# Side-chain swaps in a minibinder against bacterial cytochrome c

Target, bacterial cytochrome c: MPTSRINIRVITATVIAIASFGTADAAEPPAYPADYRNWTHVKSMVIHPGHPLAEPFQGIHHIYANAAARGGLANGSYADGAVFAFDLLEYDTADNASSEGERALLGVMVKDSGRYSETGGWGFEAWQGDSRTERMVNDGGAGCFSCHQDVTERDYVFTQWRN

Starting minibinder: QKLSLKARFLFFFLKMRLKKAKSKEEKEKIVKKFLKEIIEADGKNPKNIIEIYRKFYKILKENGLSFKFYFYLLN

The predicted pose of the binder on its target:
């Protein structure tokens, strides 16, 4: 009885540990943000040829924030449900004006601290061109997060208001 | 002449992932996954294949990885 109880405890702990190591569902990637053009426009930037990020982010991009994300811009802390859209467009320059052209991609960051714990609480995705189905992120957002880790103090969000 | 935006996007994040990787084994797993998808995206065009291999060779060299091993994995 005494030795069997010790063995049972070890076996039980192992089974619990194995069960605790059981399959975790892969985090579902963000949904396409169909209504993002109705959100708050936060900031824009033109990335010219020769910029370190021109490949592949050359173009005019616009950042949009949904209501929850907008609420975090003042202090750099974002609640679950916050979404940023990154709308990257090509541009053409003629007659001393640069005008938007075709969409290169639409990127998103979605705050869900439970679902995306491995990437700072943010899910990352992008769609090619105007497609709502041709997804570009293939690694659960780990690549995207590797850059966004540089701004941990702002909850991994690069954009800020320009007042 | 240029690779598709998806291929260029995947190459950019391949490089970012390799900067953070801690071991040769981890780097090899990342490279295998990304290059398979880059070939699937652009590999039907012979000009794109040449450019993919040129970029791939540079990335392997910069990360101390054998390109001979990765050519086997891509075939």
């Amino acid at each position: 009885m005494p030795t069997s109880r010790i063995n049972i405890r070890v076996i039980t702990a192992t089974v619990i540990a194995i069960a605790s190591f059981g399959t975790a569902d892969a985090a579902e990637p963000p949904a396409y943000p169909a209504d993002y053009r109705n959100w708050t426009h936060v900031k824009s930037m033109v990335i010219h040829p020769g910029h370190p990020l021109a490949e592949p982010f050359q173009g005019i991009h616009h950042i949009y924030a949904n209501a929850a994300a907008r609420g975090g811009l003042a202090n750099g802390s974002y609640a679950d449900g916050a979404v940023f859209a990154f709308d990257l467009l090509e541009y053409d320059t003629a007659d001393n004006a640069s005008s938007e052209g075709e969409r290169a991609l639409l990127g998103v960051m979605v705050k869900d601290s439970g679902r995306y714990s491995e990437t700072g609480g943010w899910g990352f995705e992008a769609w090619q061109g105007d497609s709502r189905t041709e997804r570009m992120v293939n690694d659960g957002g780990a690549g995207c997060f590797s850059c966004h880790q540089d701004v941990t103090e702002r909850d991994y969000v690069f954009t800020q208001w320009r007042n | 002449q240029k690779l598709s935006l998806k291929a260029r996007f995947l190459f950019f994040f391949l490089k970012m992932r390799l900067k953070k990787a801690k071991s040769k084994e981890e780097k090899e797993k990342i490279v295998k996954k990304f290059l398979k998808e880059i070939i699937e995206a652009d590999g039907k065009n012979p000009k794109n294949i040449i450019e993919i291999y040129r970029k791939f060779y540079k990335i392997l060299k910069e990360n101390g990885l054998s390109f001979k091993f990765y050519f086997y994995l891509l075939n």

All structures and binding effects here were computed rather than measured, and may be mistaken.

## The first two binder helices

Scoring of F13->H/R17->K placed its predicted binding far below the starting design, which served as the first reference. Binder F13 had rested against target F57, G143 and C144, while binder R17 formed a salt bridge with target D139. The mutant could not be placed reliably, leaving the cause unresolved.

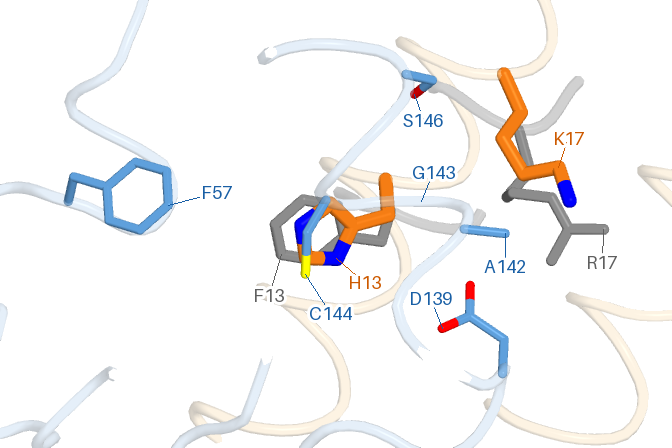
Binder swaps F13->H/R17->K, with old side chains gray, new ones orange, and target residues including F57, D139 and C144 blue. These views use one predicted model apiece and draw its polar contacts as dashes; some don't hold up in repeat predictions, and the text doesn't count them.

In the K33->E/K44->G mutant, predicted recognition of the target was poorer. Binder K33 had hydrogen-bonded to the backbone of target N138, whereas E33 made no lasting contact, and binder L10 and F34 also lost touch with N138. Binder loop position 44 had no stable contact in either form, suggesting that the cost arose around N138.

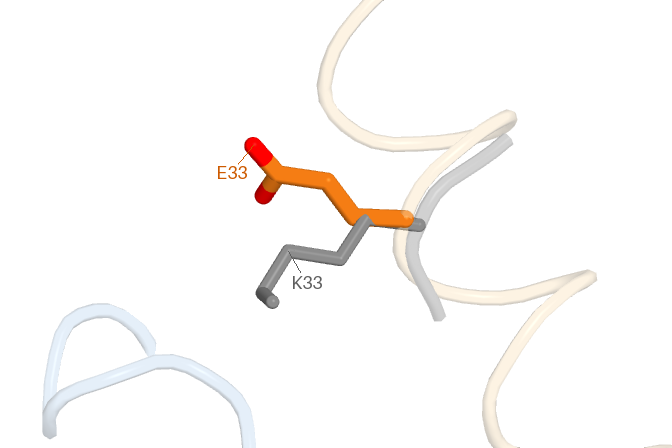
Binder swap K33->E, with the old binder laid onto the new pose.

The F9->L/R17->L change hurt modelled binding. Binder F9 had reached target F57, L105, A126, M136 and V137, but the smaller leucine kept only F57 and M136. Binder L17 still lay against target D139 but could not pair with its charge. Either loss may have mattered.

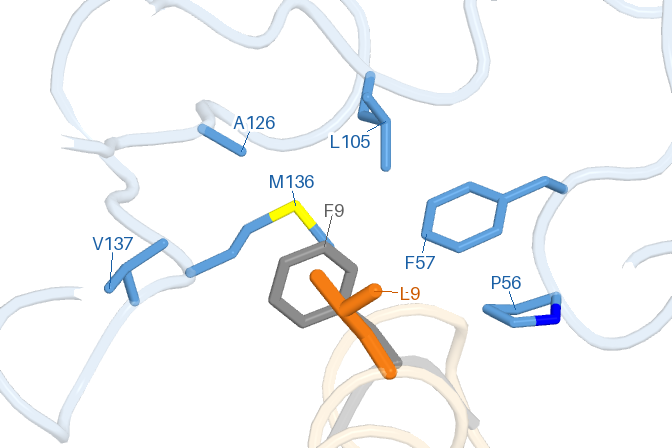
Binder swap F9->L among target F57, L105, A126, M136 and V137.

In this binder, R8->H/F9->V/L10->S/M16->N sharply reduced predicted binding. The swaps replaced the arginine paired with target E55 and shortened hydrophobic side chains along the first helix. No dependable pose emerged, so a loss of nonpolar coverage was only a plausible explanation.

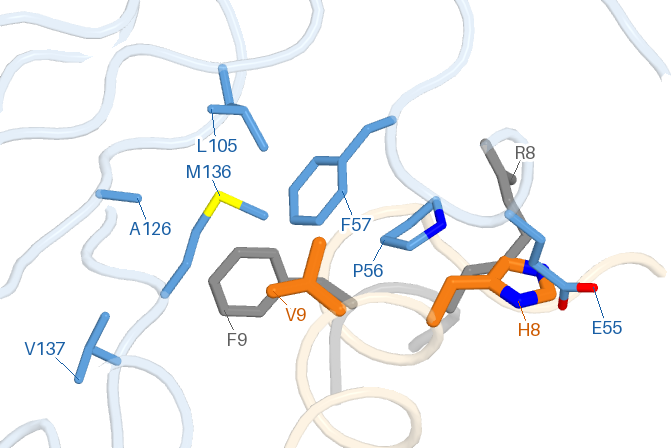
Binder swaps R8->H/F9->V near target E55, P56, F57 and M136.

## The ends of the main contact helix

Predicted affinity after L5->Y/M16->Q/K20->R/Y72->S improved, and this mutant became the reference. Binder Y5 kept the leucine's contacts with target A104, L105 and M136 and added a hydrogen bond to the P56 backbone. Where binder K20 had simply touched target S146, R20 hydrogen-bonded to its backbone and to Q149, and formed a salt bridge with D150. Arginine's broad, charged tip suits such a polar cluster. Binder Q16 retained contact with target C147 and position 72 stayed off the interface, so Y5 and R20 were the likelier contributors, though neither was isolated.

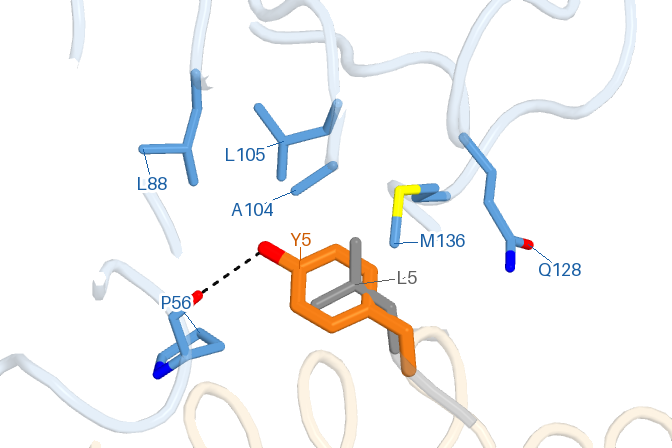
Binder swap L5->Y beside target P56, A104, L105 and M136.

## The central face and its flanks

Scoring of R8->N/F12->Y/R17->L/K33->Y put its expected binding far below the reference. The salt bridges to target E55 and D139 disappeared, and binder Y5 lost its hydrogen bond and its hold on target L105 and M136. The new tyrosines largely preserved their predecessors' contacts, making the lost charge pairs reasonable suspects.

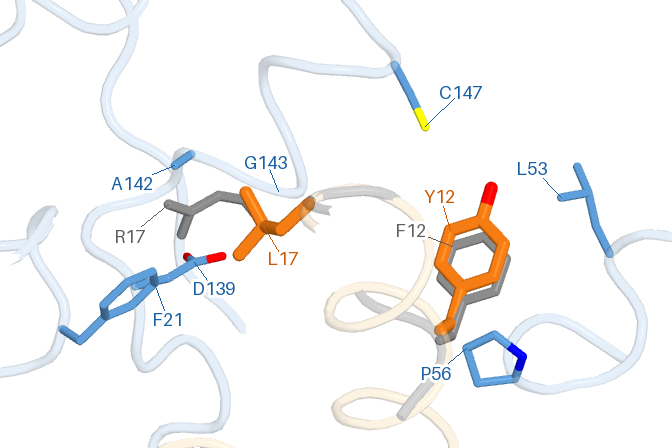
Binder swaps F12->Y/R17->L with target L53, P56, D139 and C147.

In the F13->L/F34->Y mutant, computed recognition was essentially intact, and the reference was kept. Binder L13 gave up target F57 and C144, retaining G143. Binder Y34 added hydrogen bonds to target N138 and D139 that a phenylalanine side chain cannot make, perhaps offsetting that loss.

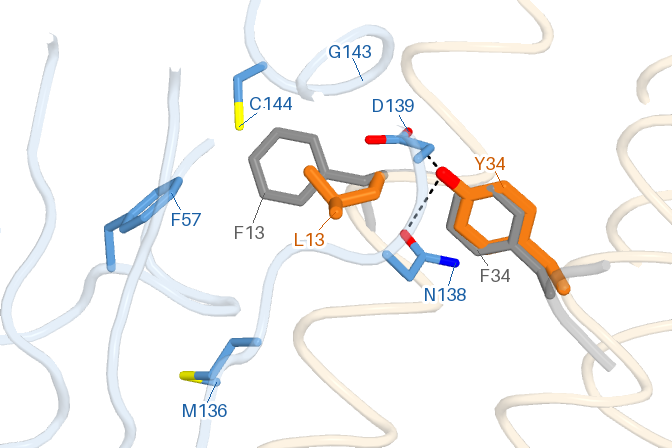
Binder swaps F13->L/F34->Y with target F57, N138, D139 and G143.

The Y5->V/F9->V/L10->Q/F34->H change badly hurt predicted binding. Neither valine reached target L105, and binder position 5 lost its hydrogen bond to target P56. Binder Q10 gained a bond to the target M136 backbone, while position 34 shifted from target N138 to D139. The short valines probably covered the hydrophobic patch too thinly.

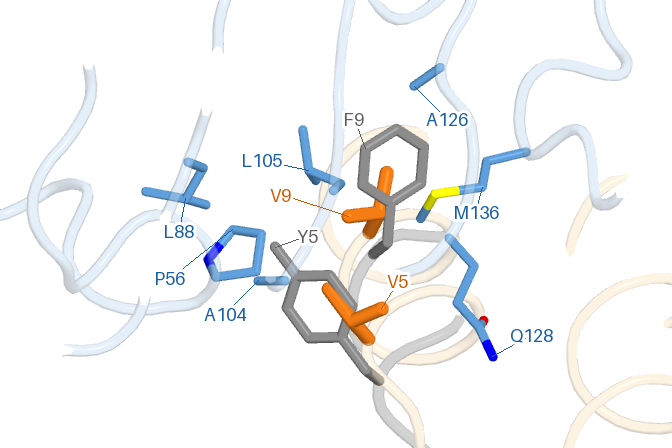
Binder swaps Y5->V/F9->V near target P56, A104, L105 and M136.

In this binder, F12->D/R20->K greatly reduced modelled binding. Binder F12 had covered target L53, P56 and F57, a nonpolar surface ill suited to aspartate, and R20 had engaged the polar cluster around target D150. Because lysine at 20 had been compatible with the starting complex, D12 seemed the likelier disruption, but no trustworthy pose was available to check.

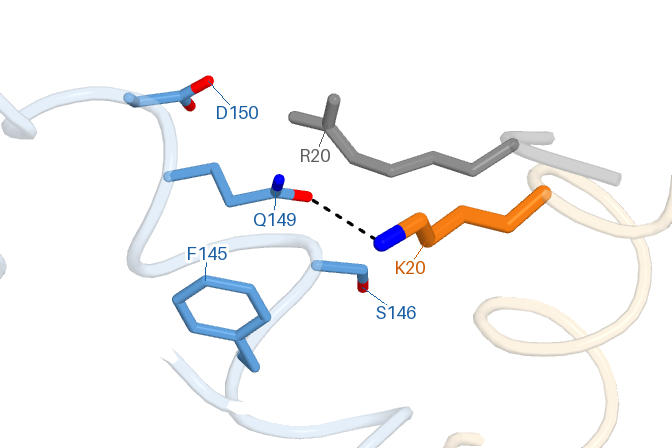
Binder swap R20->K beside target S146, Q149 and D150.

Expected affinity after F9->Q/F13->M fell steeply. In the reference, binder F9 touched target L105 and M136, and binder F13 touched target F57, G143 and C144. Removing both rings may have undermined the central packing, although the mutant's position was too uncertain to show this.

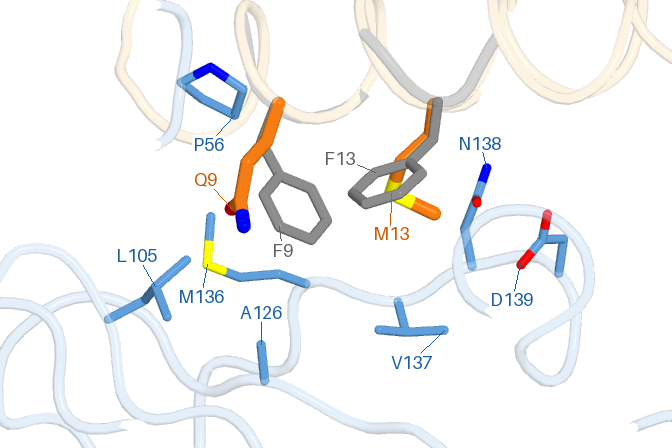
Binder swaps F9->Q/F13->M laid onto the earlier design's pose, near target L105, M136 and N138.

Scoring of Y5->L/K6->E/F9->Y/F34->S left its predicted binding far below the reference. Binder K6 had hydrogen-bonded to the backbone of target R135, and glutamate reversed its charge, while Y9 added a hydroxyl at a position facing nonpolar target residues. With no reliable complex, these possible costs could not be separated.

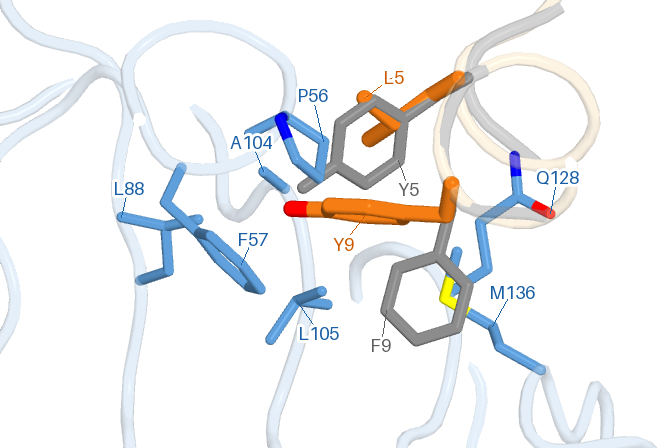
Binder swaps Y5->L/F9->Y laid onto the earlier design's pose, near target P56, F57, L105 and M136.

## Around the target loop at N138 and D139

In the K33->E/E37->Y mutant, predicted recognition was better, and both swaps entered the reference. Binder E37 had only touched target N138, but Y37 hydrogen-bonded to its backbone and lay against both N138 and D139. Binder E33 merely grazed D139, while binder F9 regained target F57 and V137. K33->E had earlier been part of a losing mutant; here Y37 appeared to take over the backbone bond that the lysine gave up.

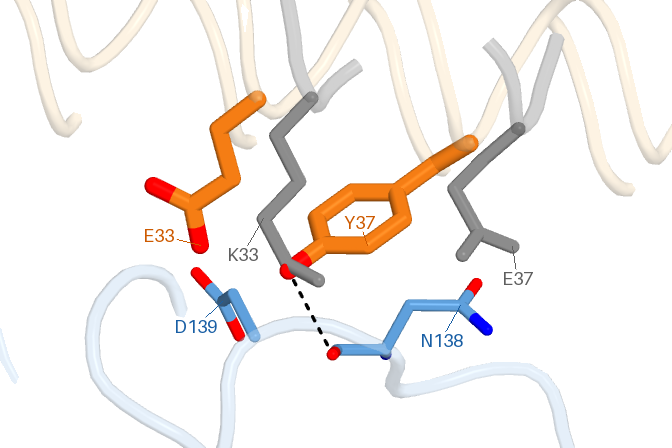
Binder swaps K33->E/E37->Y beside target N138 and D139.

The F13->L/R20->T/E33->Y/Y37->L change strongly hurt computed binding. Binder T20 still bonded to target S146 but fell short of Q149 and D150, and binder L13 kept only target G143. Binder Y33 supplied the bond to the target N138 backbone that L37 lacked, so the shorter reach at 20 was a plausible part of the cost.

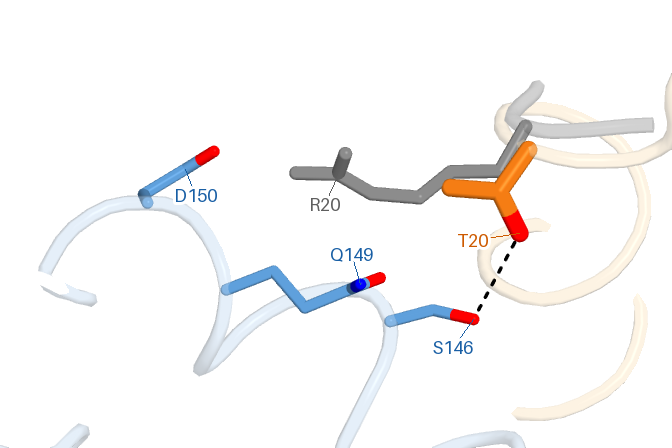
Binder swap R20->T with target S146, Q149 and D150.

## Along the first binder helix

In this binder, Y5->H/F9->Y/F12->V/R17->H severely reduced predicted binding. The swaps altered the aromatic groups covering target P56, F57 and M136 and removed the arginine paired with target D139. No credible pose showed which change mattered most.

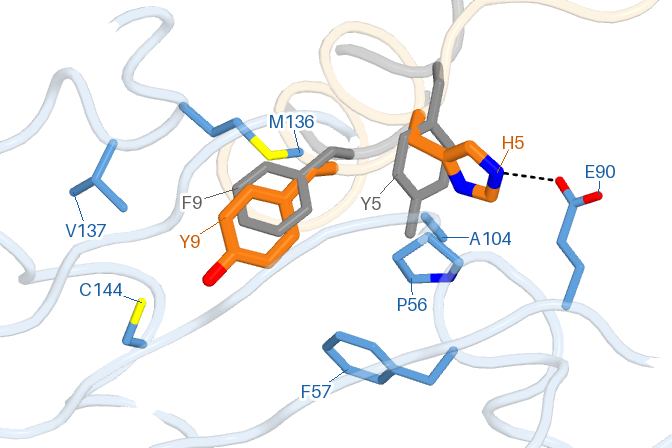
Binder swaps Y5->H/F9->Y near target P56, F57, A104 and M136.

Modelled affinity after L10->F/R17->K was much reduced. Binder F10 still touched target N138, and binder K17 kept the salt bridge to target D139 and the contacts with A142 and G143. Only the contact between binder F9 and target V137 disappeared, which hardly explained so large a drop.

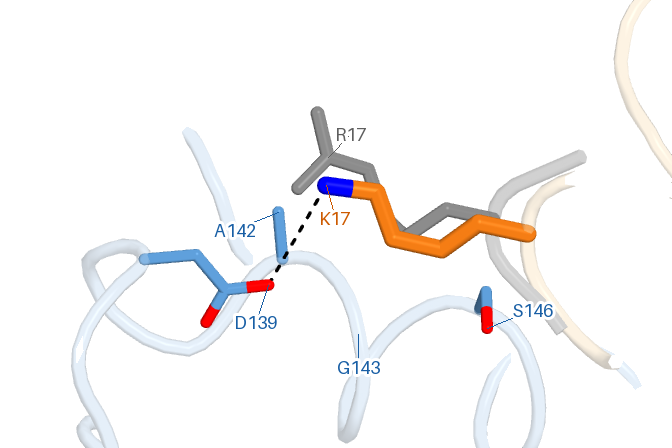
Binder swap R17->K beside target D139, A142 and G143.

Scoring of Y5->M/F13->Q placed its predicted binding above the reference, which it replaced. Binder M5 lost the hydrogen bond to target P56, but its flexible side chain still fitted against P56, A104, L105, Q128 and M136. Binder Q13 exchanged the ring's packing for a hydrogen bond to the target M136 backbone, and the backbone of binder K6 gained a bond to target Q128. These new bonds may have outweighed the losses.

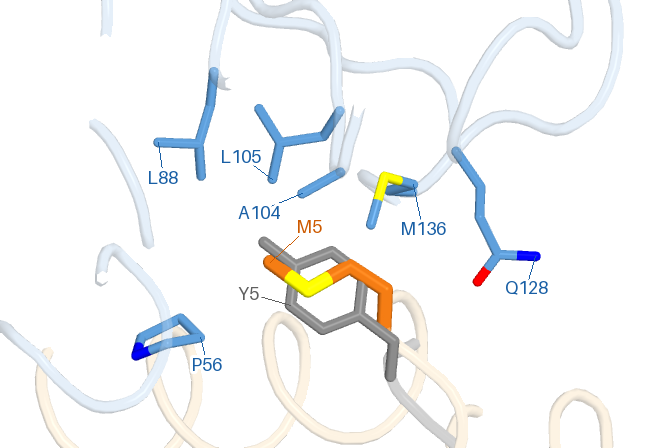
Binder swap Y5->M among target P56, A104, L105, Q128 and M136.

In the K6->E/R8->S/F9->L/Q16->N mutant, expected recognition was far poorer. Binder position 6 lost its hydrogen bonds to target Q128 and R135, S8 could not form the salt bridge with target E55, and binder Q13 lost its bond to target M136. Binder L9 still touched target F57 and M136, and N16 still met target C147, so the polar losses offered the more visible explanation.

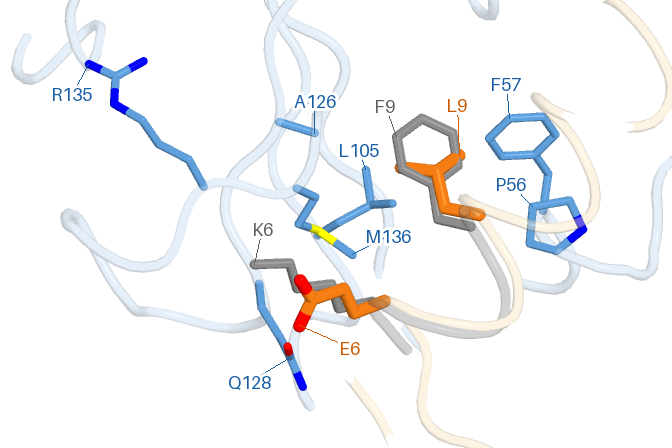
Binder swaps K6->E/F9->L with target F57, Q128, R135 and M136.

## The whole interface

The best design carried L5->M/F13->Q/M16->Q/K20->R/K33->E/E37->Y/Y72->S. Its interface was modelled with confidence, and its predicted binding was far better than that of the starting design.

Final minibinder: QKLSMKARFLFFQLKQRLKRAKSKEEKEKIVKEFLKYIIEADGKNPKNIIEIYRKFYKILKENGLSFKFYFSLLN

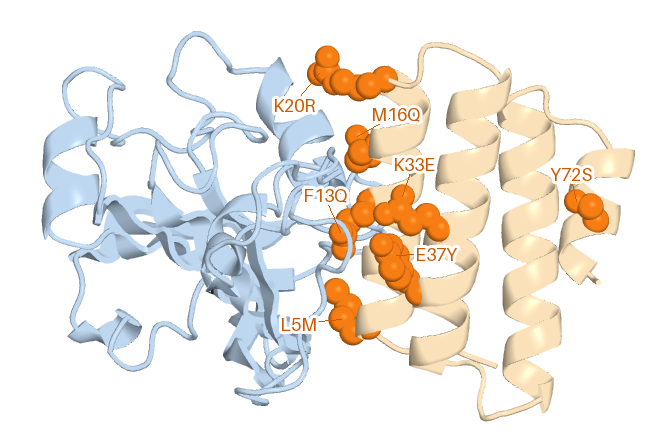
The final complex, with the target pale blue, the binder pale orange, and side chains that differ from the start shown as orange spheres.

The predictions favored a helix with a hydrophobic face held by polar contacts. Binder M5, F9 and F12 covered the target surface formed by L53, P56, F57, A104, L105 and M136. Position 5 accommodated methionine or tyrosine, whereas every mutant that replaced phenylalanine at 9 or 12 fared worse. Position 13 did not require a ring and could instead offer a glutamine to the target backbone.

Around that face, the predictions favored arginines at binder positions 8, 17 and 20, paired with target E55, D139 and D150 respectively. They also favored hydrogen bonds to the backbone of the target loop, from binder K6 to target R135 and from binder Y37 to target N138.

The changes to avoid, by these predictions, were smaller or more polar residues at binder positions 9 and 12, glutamate at 6, and replacement of L10 or the arginines, even where lysine preserved the charge. Every mutant combined several swaps, so these preferences for individual positions remained inferences.